Designing an antibody Fv against a GFA family protein

A lone tryptophan, set on a strand, marks this site on the target, a GFA family protein from Gammaproteobacteria. The site also takes in other strand residues, loops and part of a helix. All structures and binding outcomes here come from computed models of the complex, with nothing measured.

Target sequence: MSSKYGGCACGSVRYKVSGNPLSVHACHCTDCQTLSGSAFGLSMLLNAADIELTRGEPGINDFTASRDRMLRHYCPDCGVALWFSSPGDSSIVAVKPGTLDDTSSLRPIAHMWVRSAQPWLQLGDDVPVFQEQPTLAELLELAKKAGFG

Starting Fv: VH: DVQLQESGPSLVKPSQTLSLTCSVTGDANRFYYWSWIRKFPGNRLEYMGFVNFADVAKYNPSLKSRISITRDTSKNQYYLDLNSVTTEDTATYYCANGMLQYWGQGTLVTVSA VL: DIVLTQSPATLSVTPGNSVSLSCRASQSIEDYLHWYQQKSHESPRLLIKYATESVSGIPSRFSGSGSGTDFTLSINSVETEDFGMYFCQQRYDDHWTFGGGTKLEIK

Predicted starting complex, target first:
């Protein structure tokens, strides 16, 4: 897979992704709605070794949403979130793929927490939906069948 | 505010391992690259390597067989181990983070028999 | 390795005059060049990032120019506190290197 580039809105923080993503999925939980300021959060899972900074350095927020402690990696100048990681396992990161320069091929392989999805959304029939959350192992297996990993 | 302080021995014998600690005041999870740099007599600076937020390390190729950089976020500390030192490793050692914006005060390490 | 060559090695100047310090890279590093000052008994201090960008808290008399292989740090109206060592540093590849330094001293 060719390298992809992305960054924040103001250009202060830039990054490069190499390698194949582990997953791209949509989470409709209310935390992801709040964190994204949108109808859902789209996440691209990557091995952390596959991310390289090409400009600047993100800040990190360490906080707890509902019961999940998370690290939010963001541009200190414009505030855009670039990726999230877990304090307990930093080897996998969840990139916000809307920050990629080219978003034209992004498609989720699954939707989760659809029980709290905004009602106006019409989700396609082509991918699994979960009322709540699959395990990471289940998500990665679905992603592998879809050509990720 | 972020403050860094190096600690460890000021004298190490040849062939031993030089071990230094960098203690960080503030949130140790805030920075991406946790770096070690050294300054030789004669004012030559050498970037030694880093460990990042995901514990991925990259090292100066000239040191790669002898160097280890690790961290312990529960203690707000990160570490330099340099194996098999010689007198040519005599230098002032600095820890730095924030893409080399925040530096410790430096610690002189002399390698002598 | 990307080699950074700084010239001159030593620069003598009377306070109040302006100077330029040179850093030349062995290959293009775009704008991924940074300038540091180190005074006696102090740690290095970041002056200019990405060749031309100012750093908060650094006096405006310091400015950077250049891209590619040729870079310049300019100090307009040198003050007595400016004497010391100046280093350029590149972060273009994954093996970050420093220049050999320029010593700025009083004439």
């Amino acid at each position: 897979m060719s390298s992809k580039y992305g960054g924040c809105a103001c250009g202060s923080v830039r990054y490069k992704v190499s390698g194949n993503p582990l997953s791209v999925h949509a989470c409709h939980c209310t935390d992801c709605q709040t964190l994204s300021g949108s109808a859902f959060g789209l996440s691209m899972l990557l091995n952390a070794a596959d991310i390289e900074l090409t400009r600047g350095e993100p800040g990190i927020n360490d906080f707890t949403a509902s019961r999940d402690r998370m690290l939010r990696h963001y541009c200190p100048d414009c505030g855009v979130a670039l990726w999230f990681s877990s304090p307990g396992d930093s080897s996998i990161v969840a990139v916000k793929p809307g920050t990629l320069d080219d978003t034209s091929s992004l498609r989720p392989i699954a939707h989760m927490w659809v029980r709290s999805a905004q009602p106006w959304l019409q989700l396609g029939d082509d991918v699994p939906v979960f009322q709540e959350q699959p395990t990471l192992a289940e998500l990665l297996e679905l992603a592998k069948k879809a050509g990720f990993g | 505010d972020v403050q860094l302080q190096e600690s460890g021995p000021s004298l190490v014998k040849p062939s031993q391992t030089l071990s230094l600690t960098c203690s960080v005041t503030g949130d140790a999870n805030r920075f991406y690259y946790w770096s070690w740099i050294r300054k030789f007599p004669g004012n030559r600076l050498e970037y030694m390597g880093f460990v990042n937020f995901a514990d991925v390390a990259k090292y100066n190729p000239s040191l790669k067989s002898r160097i280890s950089i690790t961290r312990d976020t529960s203690k707000n500390q990160y570490y330099l181990d340099l194996n098999s030192v010689t007198t040519e490793d005599t230098a002032t050692y600095y820890c730095a983070n924030g893409m080399l914006q925040y530096w410790g005060q430096g610690t002189l390490v002399t390698v002598s028999a | 390795d990307i080699v950074l060559t700084q010239s001159p090695a030593t620069l003598s100047v009377t306070p109040g005059n302006s100077v330029s310090l040179s850093c030349r890279a062995s290959q293009s590093i775009e704008d991924y060049l940074h300038w540091y000052q180190q005074k006696s008994h102090e740690s290095p201090r970041l002056l200019i990032k990405y060749a031309t960008e100012s750093v908060s808290g650094i006096p405006s008399r310091f400015s950077g120019s250049g891209s590619g292989t040729d870079f310049t740090l300019s100090i307009n109206s040198v003050e007595t506190e400016d004497f010391g060592m100046y280093f350029c540093q590149q972060r273009y590849d994954d093996h970050w290197t420093f220049g050999g330094g320029t010593k700025l001293e009083i004439k």

Numbering runs sequentially along each chain. The target's tryptophan is W83, and at the start heavy-chain Y32 lies against it and against target L53, E57, P58, I60 and H73. Heavy-chain Y33 meets target L53, and heavy-chain M99 meets target E57. In CDR-H2, heavy-chain F53, A54 and V56 cover target H73, V93, S90 and A49, while the light chain engages target T54, R55 and G56. Each variant is made from the baseline, the best design so far, and compared with it.

1. The variant with heavy-chain F to L at position 31 and F to A at position 53 is predicted to bind far less tightly than the baseline. F31 only grazes target E57, whereas F53 rests on target H73 and V93. The variant cannot be placed reliably on the target. Losing the F53 ring is the likelier cause, though the pairing leaves that open. Neither substitution is kept.

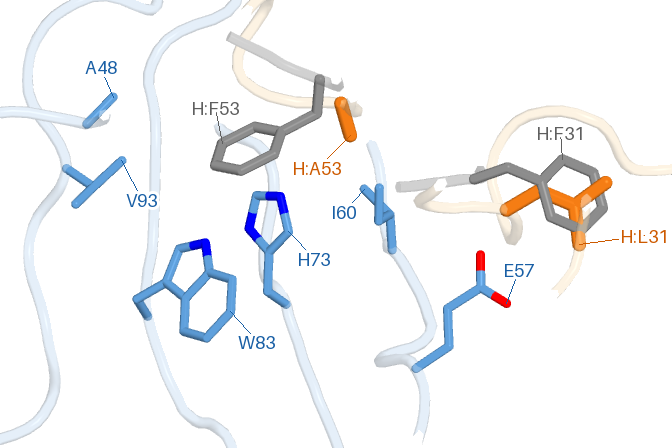
Heavy-chain F to L at 31 and F to A at 53, with old side chains gray, new ones orange, and target residues including E57, H73, W83 and V93 blue. Dashes in these pictures mark polar contacts in a single prediction; the text goes by what most predictions agree on, which may be fewer bonds.

2. With heavy-chain N to Y at position 29 and G to R at position 98, the Fv is expected to bind more loosely. N29, in CDR-H1, has no lasting target contact, and G98, in CDR-H3, just brushes target E57. No dependable pose emerges, so the contacts offer no explanation, though arginine may need room that glycine does not. The baseline stands.

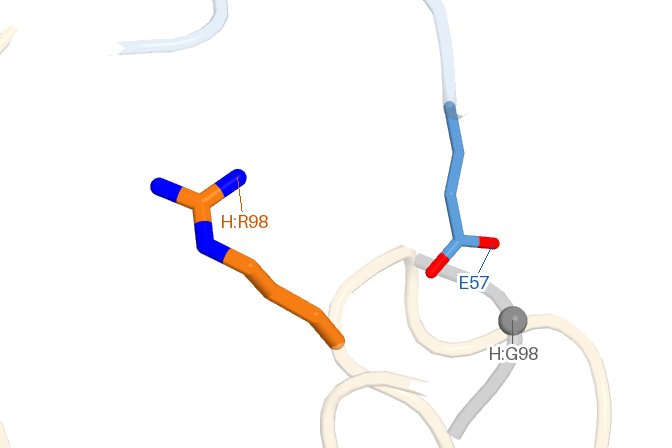
Heavy-chain G to R at 98, overlaid on the earlier design's pose, with target E57.

3. Once heavy-chain F to I at position 31 and G to R at position 98 are made, the predicted grip is far looser. Both original residues touch target E57 only lightly, and the variant's placement is uncertain. Neither position has been changed alone, so the loss cannot be assigned to either. Both substitutions are dropped.

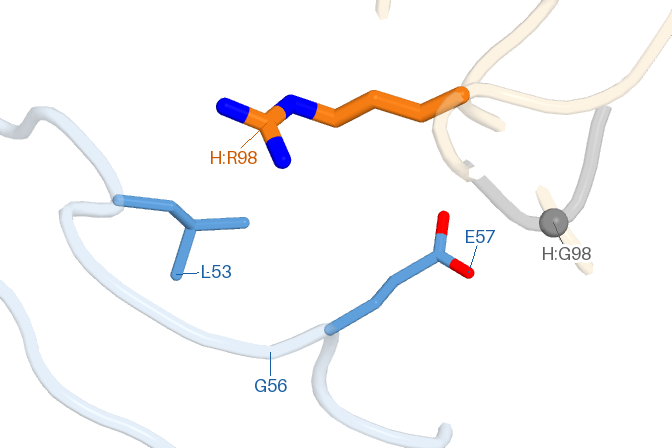
Heavy-chain G to R at 98, overlaid on the earlier design's pose, with target L53, G56 and E57.

4. For this Fv, light-chain D to H at position 31 with Y to F at position 50 is predicted to hinder binding severely. D31, in CDR-L1, forms a salt bridge with target R55. Y50, in CDR-L2, leans on that arginine and hydrogen-bonds to the backbone of target G56. The variant has no trustworthy pose, but removing both the negative charge and the hydroxyl plausibly undoes this polar attachment. The baseline is unchanged.

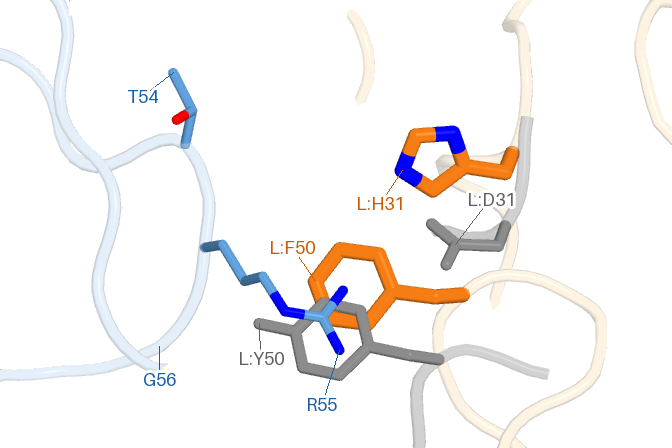
Light-chain D to H at 31 and Y to F at 50, with target T54, R55 and G56.

5. Under heavy-chain V to A at position 56, the computed affinity moves downward. Both side chains sit against A49 in the target's helix. Alanine probably buries less nonpolar surface there, and valine stays.

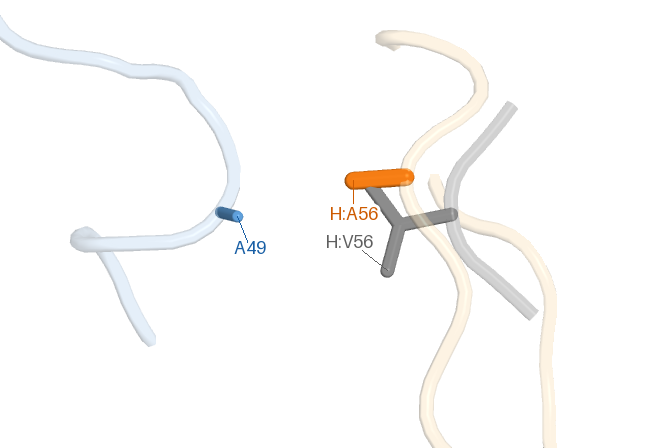
Heavy-chain V to A at 56, with target A49.

6. The heavy-chain V to L variant at position 56 should, by prediction, bind more tightly than the baseline. Leucine keeps the contact with target A49, although heavy-chain Y33 comes away from target L53. The order of alanine, valine and leucine suggests that a larger aliphatic side chain fills the space beside the helix better. This variant becomes the baseline.

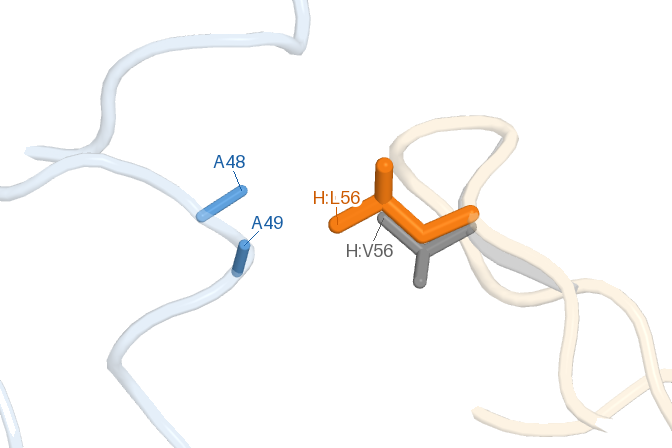
Heavy-chain V to L at 56, with target A48 and A49.

7. With heavy-chain Y to M at position 32 and A to Y at position 54, the modelled Fv binds much more loosely. In the current baseline, Y32 nestles against target L53, E57 and W83, hydrogen-bonds to the backbone of target I51, and bonds through its own backbone to E57. A54 sits against target S90. No reliable pose results, and either the lost ring at 32 or the added bulk at 54 could be responsible. Neither is retained.

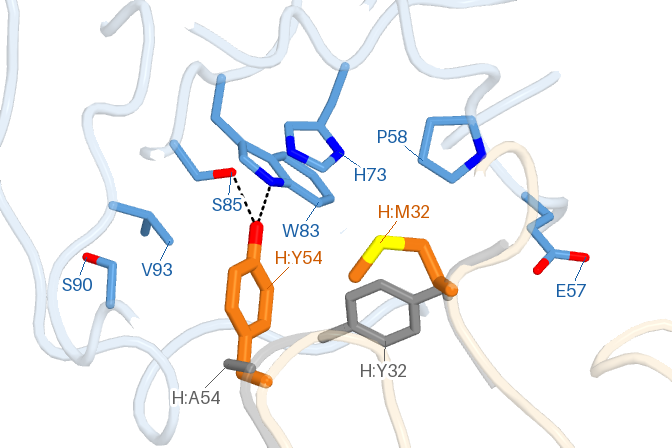
Heavy-chain Y to M at 32 and A to Y at 54, with target residues including E57, H73, W83 and S90.

8. Once heavy-chain A to Q at position 54 is made, the Fv is expected to grip far more loosely. Alanine's methyl group lies against the target loop at S90, and the glutamine variant finds no convincing placement. The position may simply be cramped, which would also fit the result with tyrosine. Alanine remains.

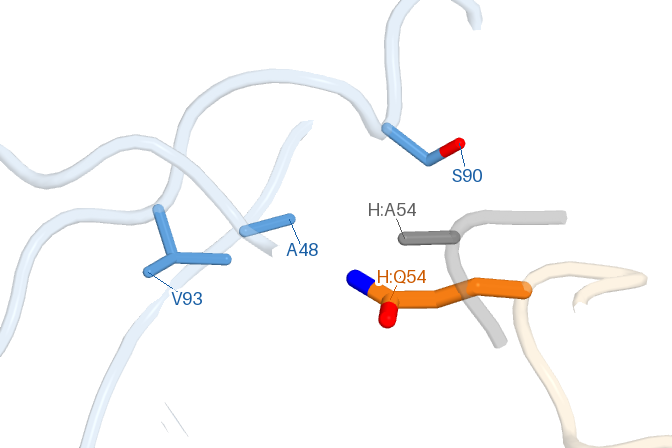
Heavy-chain A to Q at 54, with target A48, S90 and V93.

9. Heavy-chain F to M at position 53 greatly hinders predicted binding. Phenylalanine covers target H73 and V93, and with methionine the pose becomes uncertain. Since methionine is also hydrophobic, the flat, rigid ring seems to matter, consistent with the earlier variant carrying alanine here. The baseline keeps F53.

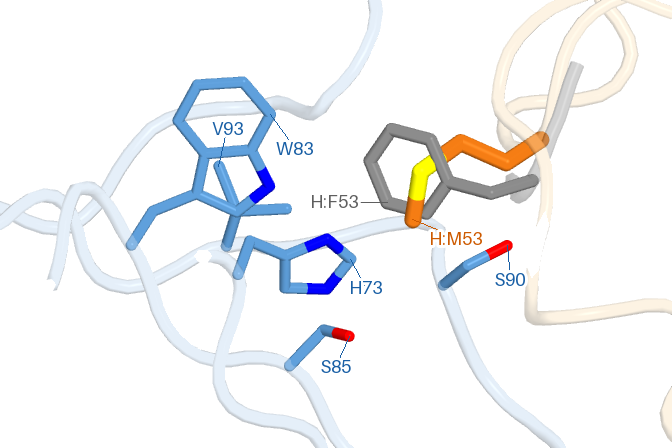
Heavy-chain F to M at 53, with target H73, W83, S85, S90 and V93.

10. Under heavy-chain Y to L at position 32, the predicted affinity falls sharply. The new contacts cannot be read with confidence, but leucine has neither the ring that spreads over target L53, E57 and W83 nor a hydroxyl for hydrogen bonding. Methionine lacks both too, so either feature may be needed. Y32 stays.

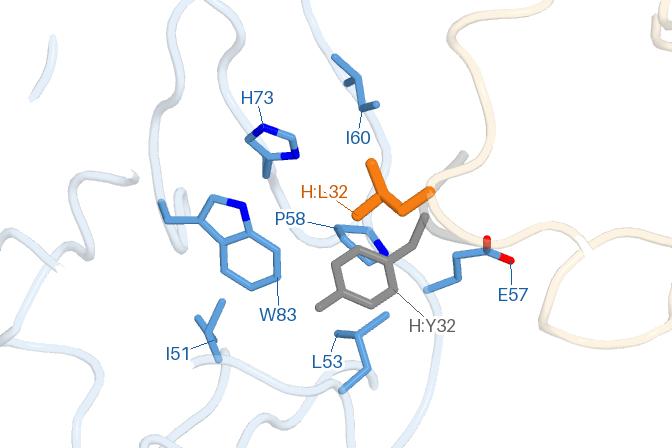
Heavy-chain Y to L at 32, with target residues including I51, L53, E57 and W83.

11. The heavy-chain N to Q variant at position 29 is expected to bind about as well as the baseline. Asparagine skims target I60, and the longer glutamine skims both I60 and target D62. Such glancing contact apparently adds little, and N29 is retained.

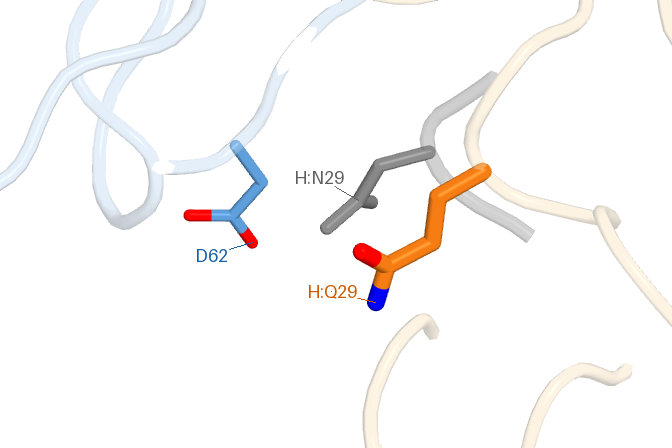
Heavy-chain N to Q at 29, with target D62.

12. With heavy-chain M to E at position 99, the modelled Fv binds more tightly. Methionine in CDR-H3 rests on target E57, while glutamate lies against both G56 and E57 and adds a backbone hydrogen bond to the latter. Heavy-chain Y33 also regains target L53 and picks up packing and a backbone hydrogen bond with target E57. Charge alone would argue against pairing glutamates, so the gain probably reflects better seating along this target loop. E99 joins the baseline.

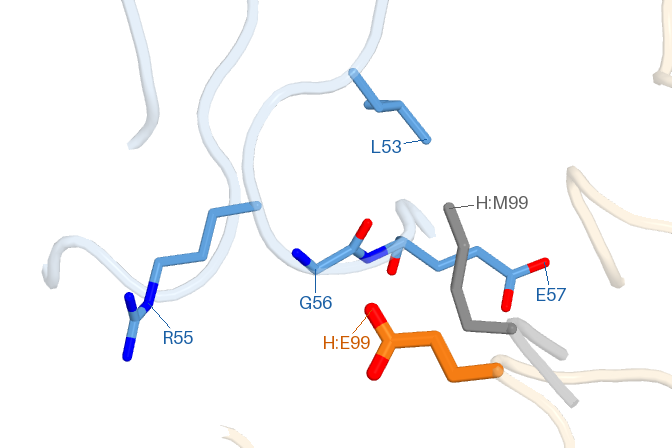
Heavy-chain M to E at 99, with target L53, R55, G56 and E57.

13. Once heavy-chain Y to R at position 33 and light-chain E to Q at position 53 are made, the predicted grip is tighter. Arginine gives up tyrosine's contact with target L53 and its backbone bond to target E57, but still lies against E57 and now forms a salt bridge with it. Light-chain Q53 only grazes target R55, where glutamate had a salt bridge. Target E57 also loses packing from heavy-chain F31 and a backbone bond from heavy-chain Y32, and light-chain Y50 stops packing against target G56. The new charge pair may outweigh these losses, though neither substitution is tested alone. Both are carried forward.

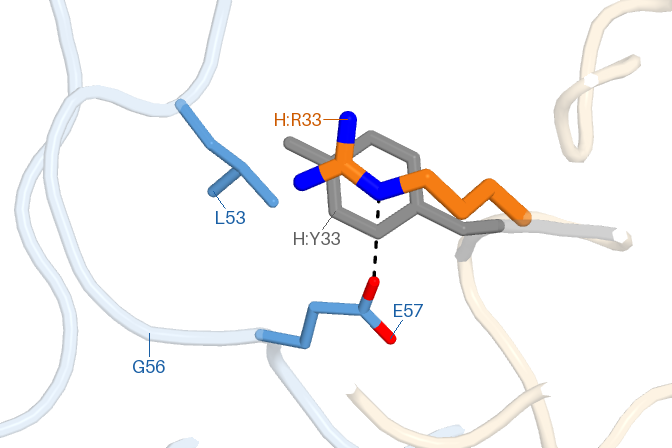
Heavy-chain Y to R at 33, with target L53, G56 and E57.

14. For this Fv, heavy-chain N to R at position 29 with R to K at position 30 is predicted to hinder binding. N29 by now hydrogen-bonds to target D62. Arginine packs there and forms a salt bridge, but also comes close to the positive charge of target R69. Position 30 brushes target P58, G59 and I60 with either side chain. Repulsion may offset the new bridge, although the lysine could contribute. Neither is kept.

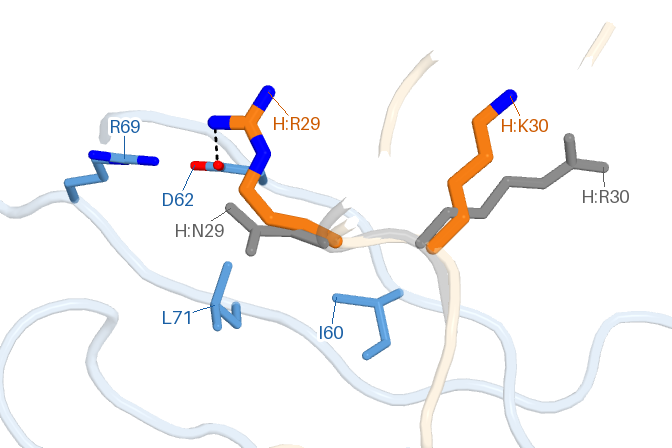
Heavy-chain N to R at 29 and R to K at 30, with target I60, D62, R69 and L71.

The best design overall is variant 13, carrying heavy-chain R33, L56 and E99 and light-chain Q53. Its interface is modelled with confidence, and it is predicted to bind far more tightly than the starting Fv.

Final Fv: VH: DVQLQESGPSLVKPSQTLSLTCSVTGDANRFYRWSWIRKFPGNRLEYMGFVNFADLAKYNPSLKSRISITRDTSKNQYYLDLNSVTTEDTATYYCANGELQYWGQGTLVTVSA VL: DIVLTQSPATLSVTPGNSVSLSCRASQSIEDYLHWYQQKSHESPRLLIKYATQSVSGIPSRFSGSGSGTDFTLSINSVETEDFGMYFCQQRYDDHWTFGGGTKLEIK

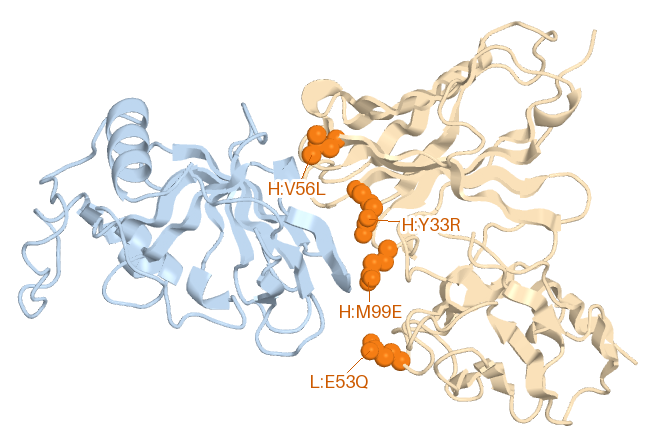
The whole final complex, with the target pale blue, the Fv pale orange, and side chains that differ from the start as orange spheres.

Against this target, the predictions favor an aromatic core around target W83, made of tyrosine at heavy-chain 32 and phenylalanine at heavy-chain 53. Beside it, they prefer a small residue at heavy-chain 54 and a larger aliphatic one, leucine, at heavy-chain 56 against the helix. At target E57 they favor the close fit of heavy-chain E99 and, as tested alongside light-chain Q53, a salt bridge from heavy-chain R33. Light-chain D31 and Y50, tested only together, appear worth keeping for target R55 and G56, and a neutral amide suffices at heavy-chain 29.

The predictions argue against giving up either core ring, enlarging heavy-chain 54 or shrinking heavy-chain 56. More tentatively, because the evidence comes from paired substitutions, they also disfavor aliphatic replacements for heavy-chain F31, arginine at heavy-chain 98, and a positive charge at heavy-chain 29, where reaching target D62 also means approaching target R69.